Scientist: The target is arsenate reductase: MIQIYHNPRCGKSRNCLAFIEQTNKEYEIIPYLTETPSVDELKTLLKKLNIQPVDLVRTKEKIWIENYKGKELTNDQIIEAMANNPILIERPIVIKDGKAIIGRDLDLVASFLD

The starting design is an 80-residue minibinder: QSALEYFAEEFEKEAKKNRSKLSKKLFKKIIKNLYEIAEFMFENSYEDIEDKTKEEFFSRLGITKEEQKSLEKLIDKFYN

The predicted pose of the binder on its target:
């Protein structure tokens, strides 16, 4: 089962979903902007991605620059920022077999799903 | 320094870093309209903006569809 954290307004997210659809593999869409992951779900996701919390953040978003940039933040505070402001979560995220990637490079997605 | 000014300066740095990937005409349009483009991106979370809205915005700035393709590659790198 493939899962995709999807933002339908994001071109990269749409491209990734279209690629997954073309594989004819079973998949599920996670509409994370309206069904936002909890802090605990984000911690699990970060383990699957094998990255630091700050590496999942979209640091160019207005909310980040205005409220978080330049502060000394713990990993838990960064995770809370994403839980409270899901637009901050980098997208799409592709999950398969207990592993995850940020699916913005379709060559990487193809390899991951292979 | 305001959040918008910071964002605009960071976008300008990205454009200069990628100067060789932009036509001379497009680069001049980006620099001329830097704050308007930055504000559009910043206030709306660029990737979430409808394609028609993007097309209309860039058209008003005299940015052609071909130039928009190049500019969107730059924007993608900026957010990456």
């Amino acid at each position: 089962m493939i899962q995709i954290y999807h933002n339908p307004r994001c071109g990269k997210s749409r491209n990734c979903l279209a690629f997954i659809e073309q594989t004819n593999k079973e998949y599920e869409i996670i509409p994370y902007l309206t069904e936002t992951p909890s802090v605990d779900e984000l911690k699990t996701l970060l383990k699957k991605l094998n990255i630091q919390p700050v590496d999942l953040v979209r640091t160019k978003e207005k909310i980040w620059i205005e409220n978080y940039k330049g502060k000394e933040l713990t990993n838990d505070q960064i995770i809370e920022a994403m839980a409270n402001n899901p637009i901050l979560i980098e997208r799409p995220i592709v999950i398969k077999d207990g592993k995850a990637i940020i699916g913005r490079d379709l060559d990487l997605v193809a390899s991951f799903l292979d | 320094q305001s959040a918008l000014e910071y964002f605009a300066e960071e976008f300008e740095k990205e454009a200069k870093k990628n100067r060789s990937k932009l036509s001379k005409k497009l680069f001049k349009k980006i620099i001329k309209n830097l704050y308007e483009i930055a504000e559009f991106m910043f206030e709306n979370s660029y990737e979430d903006i409808e394609d028609k809205t993007k097309e209309e915005f860039f058209s008003r700035l005299g940015i052609t569809k071909e130039e928009q393709k190049s500019l969107e590659k730059l924007i993608d790198k900026f957010y990456n």

Where do they meet?

Colleague: All structures and binding effects here are computed, not measured. The target's site is rich in positive charge, with R9, R58, K60, R91 and R104 on loops and K12 on a helix. Another target helix presents K62 and the hydrophobic I65. The binder meets this surface with Y6 and F7 on helix 1, F42 and E43 on helix 2, a loop carrying S45, E47 and D48, and D76, F78 and Y79 on helix 4.

Scientist: What does K28N/I49L/D51E in the binder do to affinity?

Colleague: It reduces predicted affinity. Loop position 49 grazes target R9 with either side chain, while positions 28 in helix 2 and 51 in helix 3 make no lasting contact. The contacts don't explain the loss.

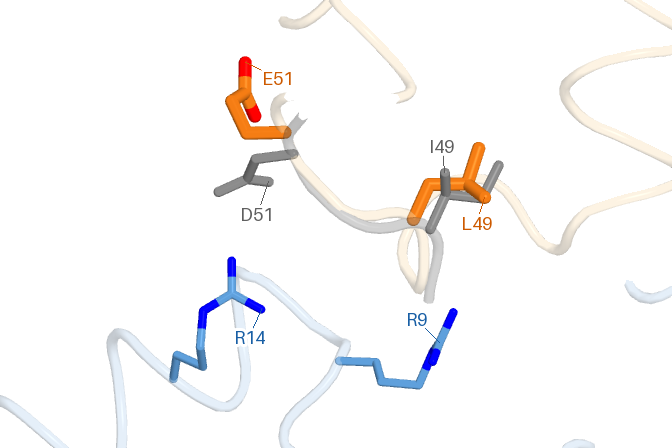
I49L/D51E is shown with target R9 and R14, old side chains in gray, new ones in orange and target residues in blue. The close-ups each come from a single predicted structure, whose polar contacts are dashed; only those that persist from model to model count as bonds in the text.

Scientist: Would F7Q/F78Q/Y79D be expected to raise or lower binding relative to the start?

Colleague: It is predicted to lower it sharply, and no reliable pose emerges. All three aromatics originally lie against target K60, with F7 also reaching target I65. Polar replacements probably cover lysine's hydrocarbon stem poorly, though their separate effects are unknown.

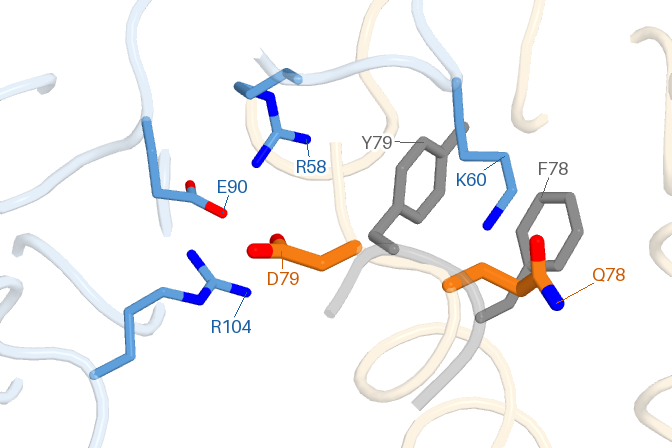
Y79D/F78Q is overlaid on the earlier pose with target R58, K60, E90 and R104.

Scientist: Is A3K/F42M/D51L affinity-enhancing, affinity-reducing or neutral?

Colleague: Strongly affinity-reducing in the predictions, which cannot place this candidate with confidence. Beforehand, A3 in helix 1 skims target I65 and E66, F42 rests on target K62 and I65, and D51 has no steady partner. Losing the ring may matter, as may adding a long lysine.

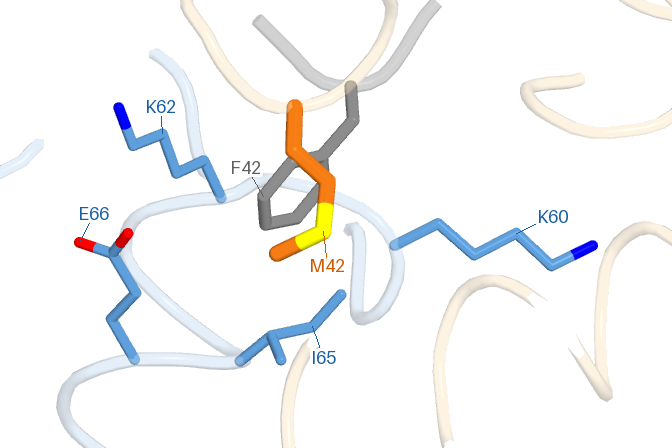
F42M is shown with target K60, K62, I65 and E66.

Scientist: What happens to affinity with Y6G/F7R?

Colleague: It is predicted to fall steeply, leaving no dependable pose. Y6 and F7 share target I65 and also lean on target K69 and K60, respectively. Glycine removes a ring and may loosen the helix, while arginine brings positive charge toward lysines.

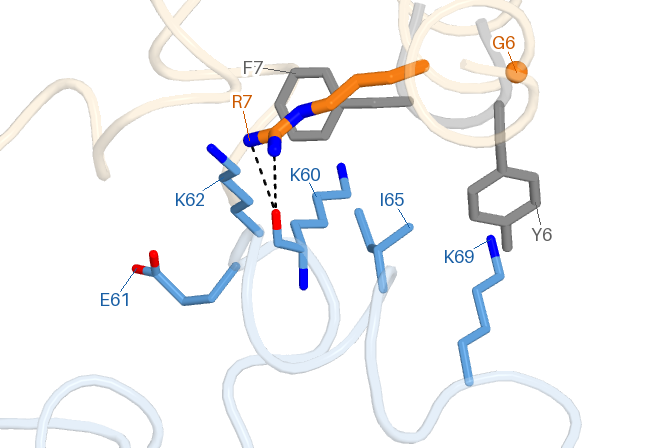
F7R/Y6G appears with target K60, I65 and K69.

Scientist: Is E43K/Y79E predicted to strengthen or weaken binding?

Colleague: Weaken it greatly, by prediction, and the binder's placement becomes uncertain. E43 forms a salt bridge with target K62, so lysine there would presumably be repelled. Y79E also gives up a ring against target K60.

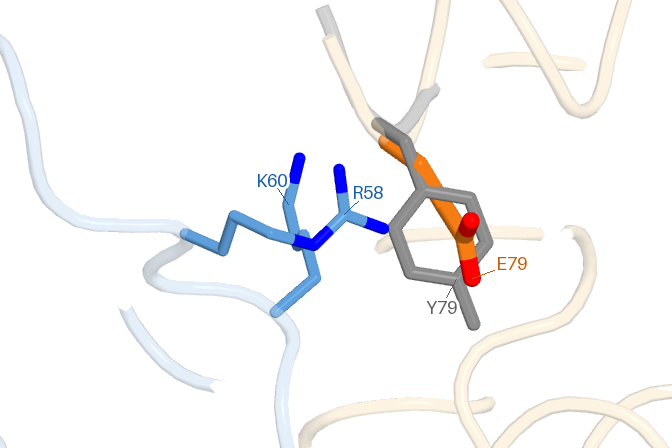
Y79E is overlaid on the earlier pose beside target R58 and K60.

Scientist: How would you classify K28D/E50P?

Colleague: About neutral for predicted affinity, so the starting design stays. Position 28 remains off the interface. In the loop, E50 has no steady partner, and proline only brushes target R9.

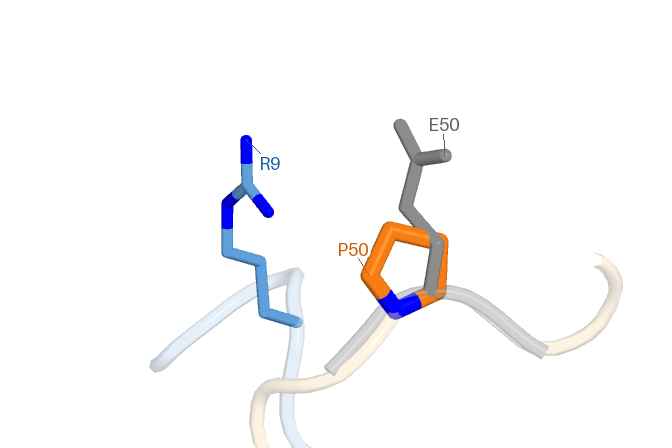
E50P is shown with target R9.

Scientist: What does E50D/D51P do to affinity?

Colleague: It raises predicted affinity, making this the best design so far. D50 gains only a glancing contact with target R9, and position 51 still has no steady one. Proline may help set the backbone where the binding loop enters helix 3, but neither replacement is tested alone.

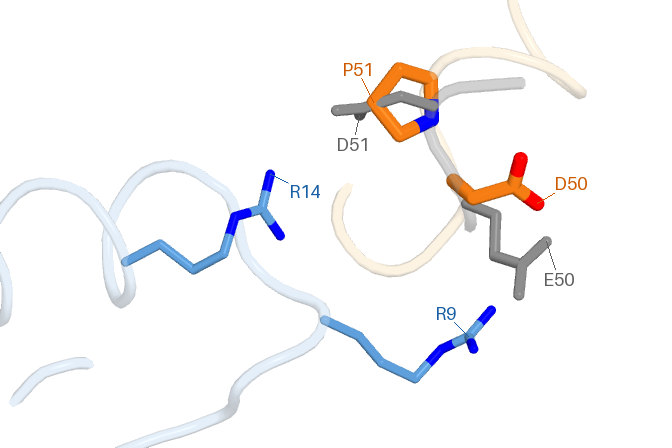
E50D/D51P appears with target R9 and R14.

Scientist: With those carried forward, would D48Q/D76E raise or lower predicted binding?

Colleague: Lower it, as modelled. D48 hydrogen-bonds to target N7, lies against R9 and forms a salt bridge with R91. Neutral glutamine keeps only a backbone hydrogen bond to R9 and settles against target I87. E76 just grazes target K12, where D76 makes a salt bridge.

Elsewhere, binder E47 gains a hydrogen bond to target N7 but loses its bridges to R58 and R104, and binder E43 loses its packing against target K62. The short aspartates seem to fit this charged network better.

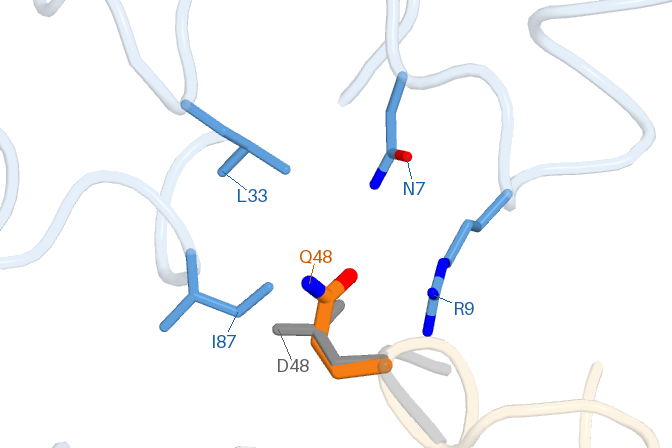
D48Q is shown with target N7, R9 and I87, the old binder overlaid on the new pose.

Scientist: Which class does F7V/F42E/E47G fall into?

Colleague: Heavily affinity-reducing, as computed, with no trustworthy pose. It removes two rings from target I65, along with the carboxylate that pairs with target R58, R91 and R104. Both hydrophobic packing and charge pairing probably suffer.

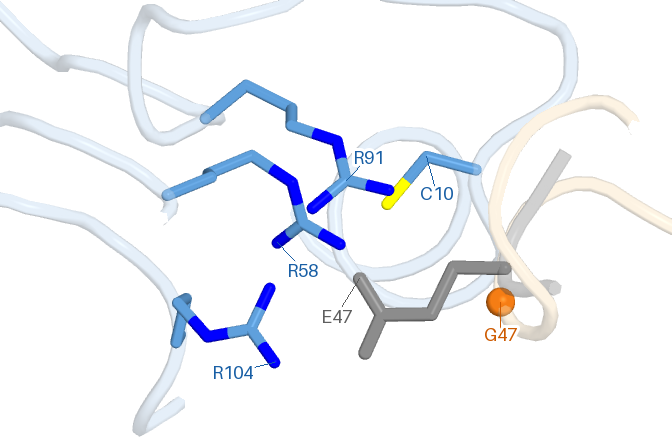
E47G appears with target C10, R58, R91 and R104.

Scientist: How does K16E/K28E/E56K affect affinity?

Colleague: Predicted affinity rises, and all three replacements are kept. These positions, in helices 1, 2 and 3, make no lasting target contact before or after. A more negative binder might suit this positive site, but K28D/E50P also adds net negative charge without benefit, so the cause remains open.

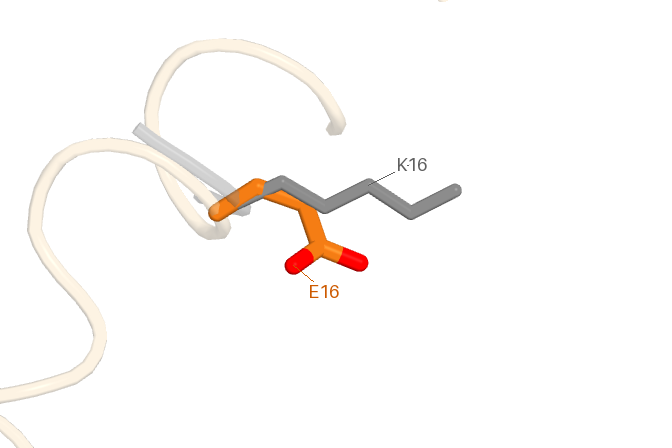
K16E is shown with no target residue near enough to draw.

Scientist: Relative to that design, would K25S/R60S in the binder be expected to raise or lower binding?

Colleague: Neither; binding is predicted to stay about the same, and the pair is not kept. Both positions, in helices 2 and 3, stay off the interface. Simply removing positive charge appears insufficient.

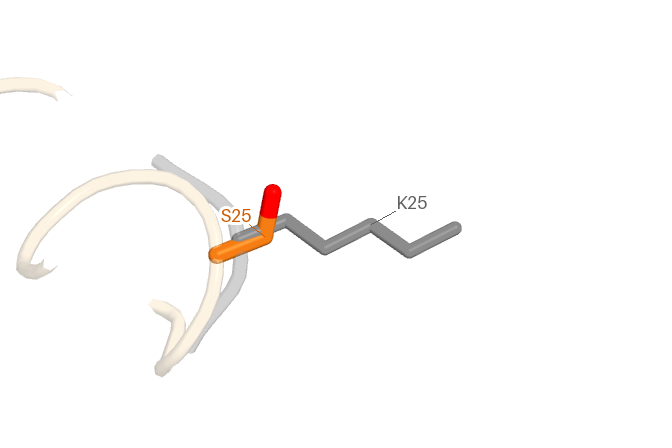
K25S is shown without any nearby target residue.

Scientist: Is I49V/T53I enhancing, reducing or neutral?

Colleague: Affinity-enhancing in the predictions, and it becomes the best design so far. Neither loop position 49 nor position 53 in helix 3 steadily touches the target, before or after. Any benefit may come through the binder's own packing near the loop.

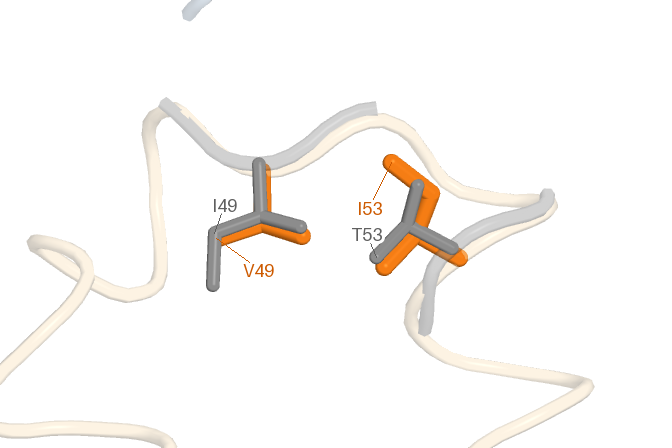
I49V/T53I appears with no target residue close enough to include.

Scientist: What does Y6I/E47W do to that design's affinity?

Colleague: It cuts predicted affinity severely, and no convincing pose remains. Tryptophan cannot replace E47's salt bridges to target R58 and R104, and isoleucine probably cannot span target I65 and K69 as Y6 does.

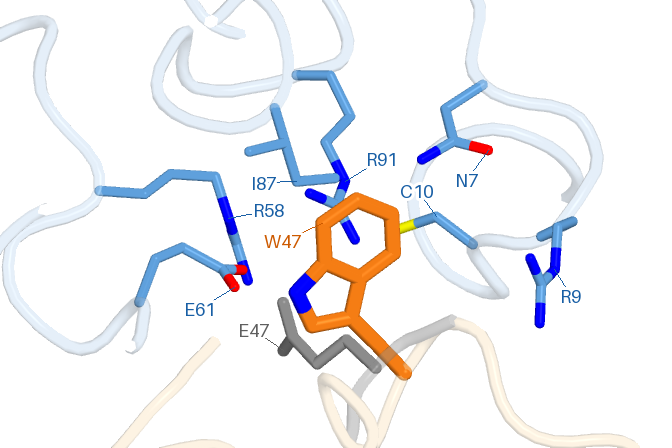
E47W is overlaid on the earlier pose with target N7, R9, R58 and R91.

Scientist: Is Y6E/F42L/S45N expected to give tighter or weaker binding?

Colleague: Much weaker, as modelled. E6 still contacts target I65 and adds a salt bridge to K69. However, L42 keeps target K62 while losing I65, and N45 merely skims target E61, to which S45 hydrogen-bonds. A new charge pair apparently cannot make up for the lost rings and hydrogen bond.

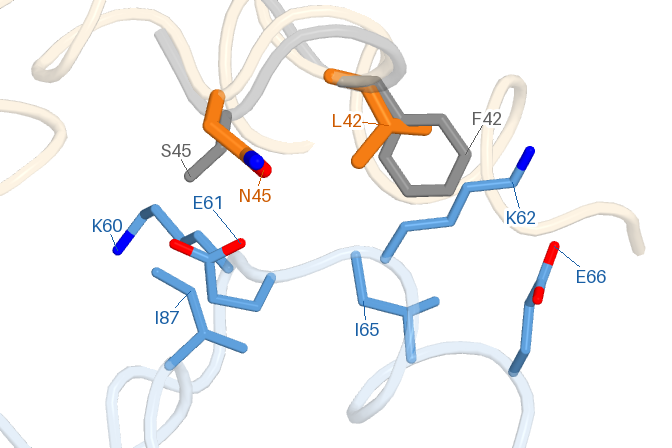
F42L/S45N is shown with target E61, K62 and I65.

Scientist: How would you classify S45W/E47D?

Colleague: Strongly affinity-reducing, by prediction. W45 trades serine's hydrogen bond to target E61 for packing against N7, R9 and I87. D47 loses the bridges to target R58 and R104 and only brushes R9, perhaps because it is shorter or because tryptophan displaces the loop.

Binder D48 gains a salt bridge to target R9, and binder Y79 and N80 gain backbone hydrogen bonds to target R58 and R104. But binder F7, F42 and E43 lose their packing against target K60, I65 and K62, respectively. New contacts can accompany a poorer overall fit.

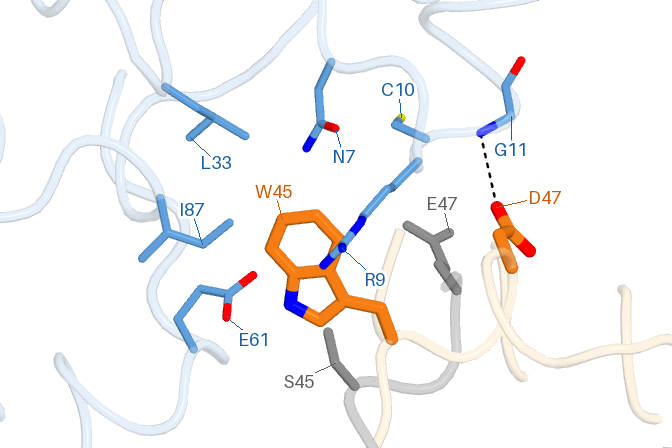
E47D/S45W appears with target N7, R9, E61 and I87, the old binder overlaid on the new pose.

Scientist: What is the effect of Y6R/F42E/S45M on affinity?

Colleague: A large predicted drop, with the pose unresolved. Charged side chains replace two rings that cover target I65, and methionine lacks the hydroxyl that serine offers target E61. Any of these could contribute.

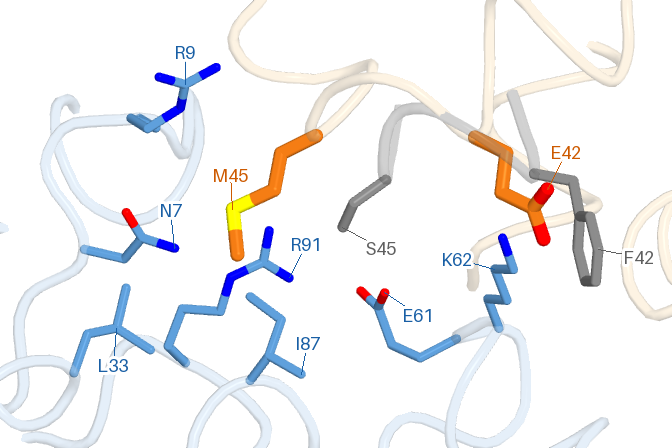
F42E/S45M is shown with target E61, K62 and I87.

Scientist: Would E16K/V49L/P51D raise or lower predicted binding?

Colleague: It is expected to lower it. The contacts say little: position 16 stays off the target, L49 gains a faint touch on target R9, and position 51 grazes target R14 either way. This candidate changes one position from each accepted set, so their contributions remain entangled.

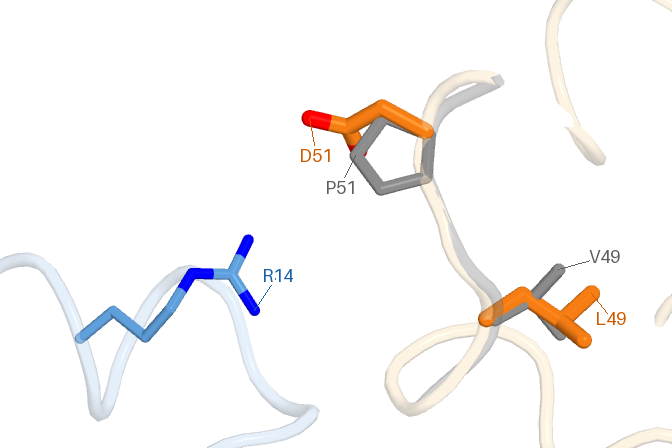
P51D/V49L appears with target R14.

Scientist: Does D48H/Y79E count as enhancing, reducing or neutral?

Colleague: It greatly reduces computed affinity and yields no reliable pose. D48 engages target N7, R9 and R91, and histidine lacks the negative charge to pair with R91. Glutamate at 79 could attract target K60, but probably cannot reproduce tyrosine's broad packing against it.

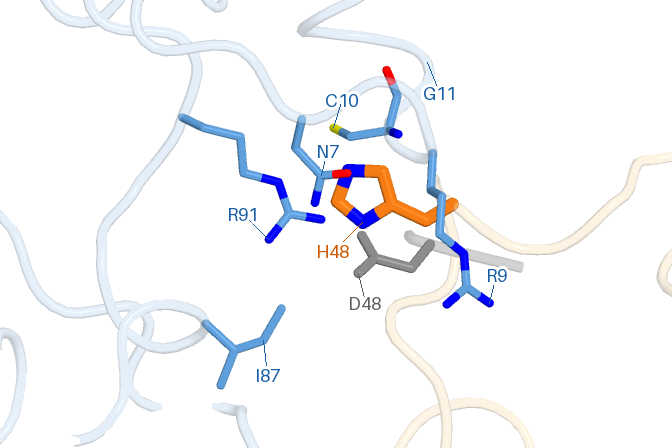
D48H is overlaid on the earlier pose with target N7, R9 and R91.

Scientist: What does A3P/N18F do to affinity?

Colleague: It reduces predicted affinity. A3 now rests against target I65, whereas proline rests against target E66 and may alter the start of helix 1. Position 18, further along that helix, has no steady target contact with either side chain.

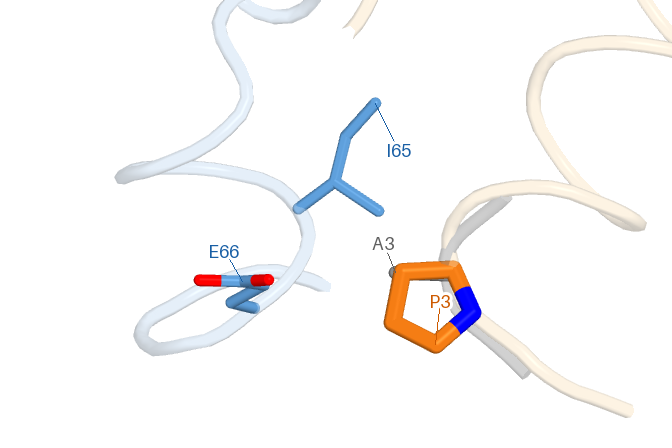
A3P is shown with target I65 and E66.

Scientist: Which design comes out best overall?

Colleague: The one carrying K16E/K28E/I49V/E50D/D51P/T53I/E56K. It has a confidently modelled interface and is predicted to bind far better than the start.

Its sequence is: QSALEYFAEEFEKEAEKNRSKLSKKLFEKIIKNLYEIAEFMFENSYEDVDPKIKEKFFSRLGITKEEQKSLEKLIDKFYN

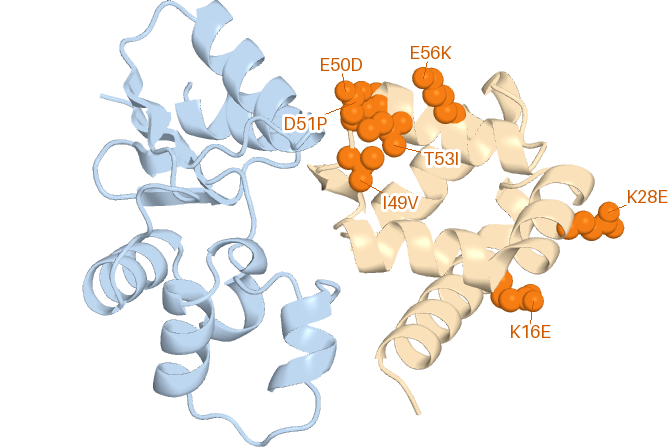
The final complex is shown with the target in pale blue, the binder in pale orange and side chains that differ from the start as orange spheres.

Scientist: What does this target want from a binder?

Colleague: The predictions favor aromatic packing alongside well-placed acids. Binder Y6, F7 and F42, joined by the small A3, cover target I65, and the rings also lie against target K69, K60 and K62. Binder F78 and Y79 add further cover for K60.

In the binder's loop, they favor a small hydrogen-bonding serine at 45 for target E61, glutamate at 47 for target R58 and R104, and aspartate at 48 for target N7, R9 and R91. Binder E43 and D76 pair with target K62 and K12, and binder N80 hydrogen-bonds to target R104.

They disfavor trading the rings for smaller or charged residues, even acids, as well as enlarging S45 or altering the interface acids' charge or length. Because the replacements come in groups, these preferences are inferences. Every predicted gain leaves the main contact residues in place and comes from changes outside them, in the loop's approach to helix 3 or on the supporting helices.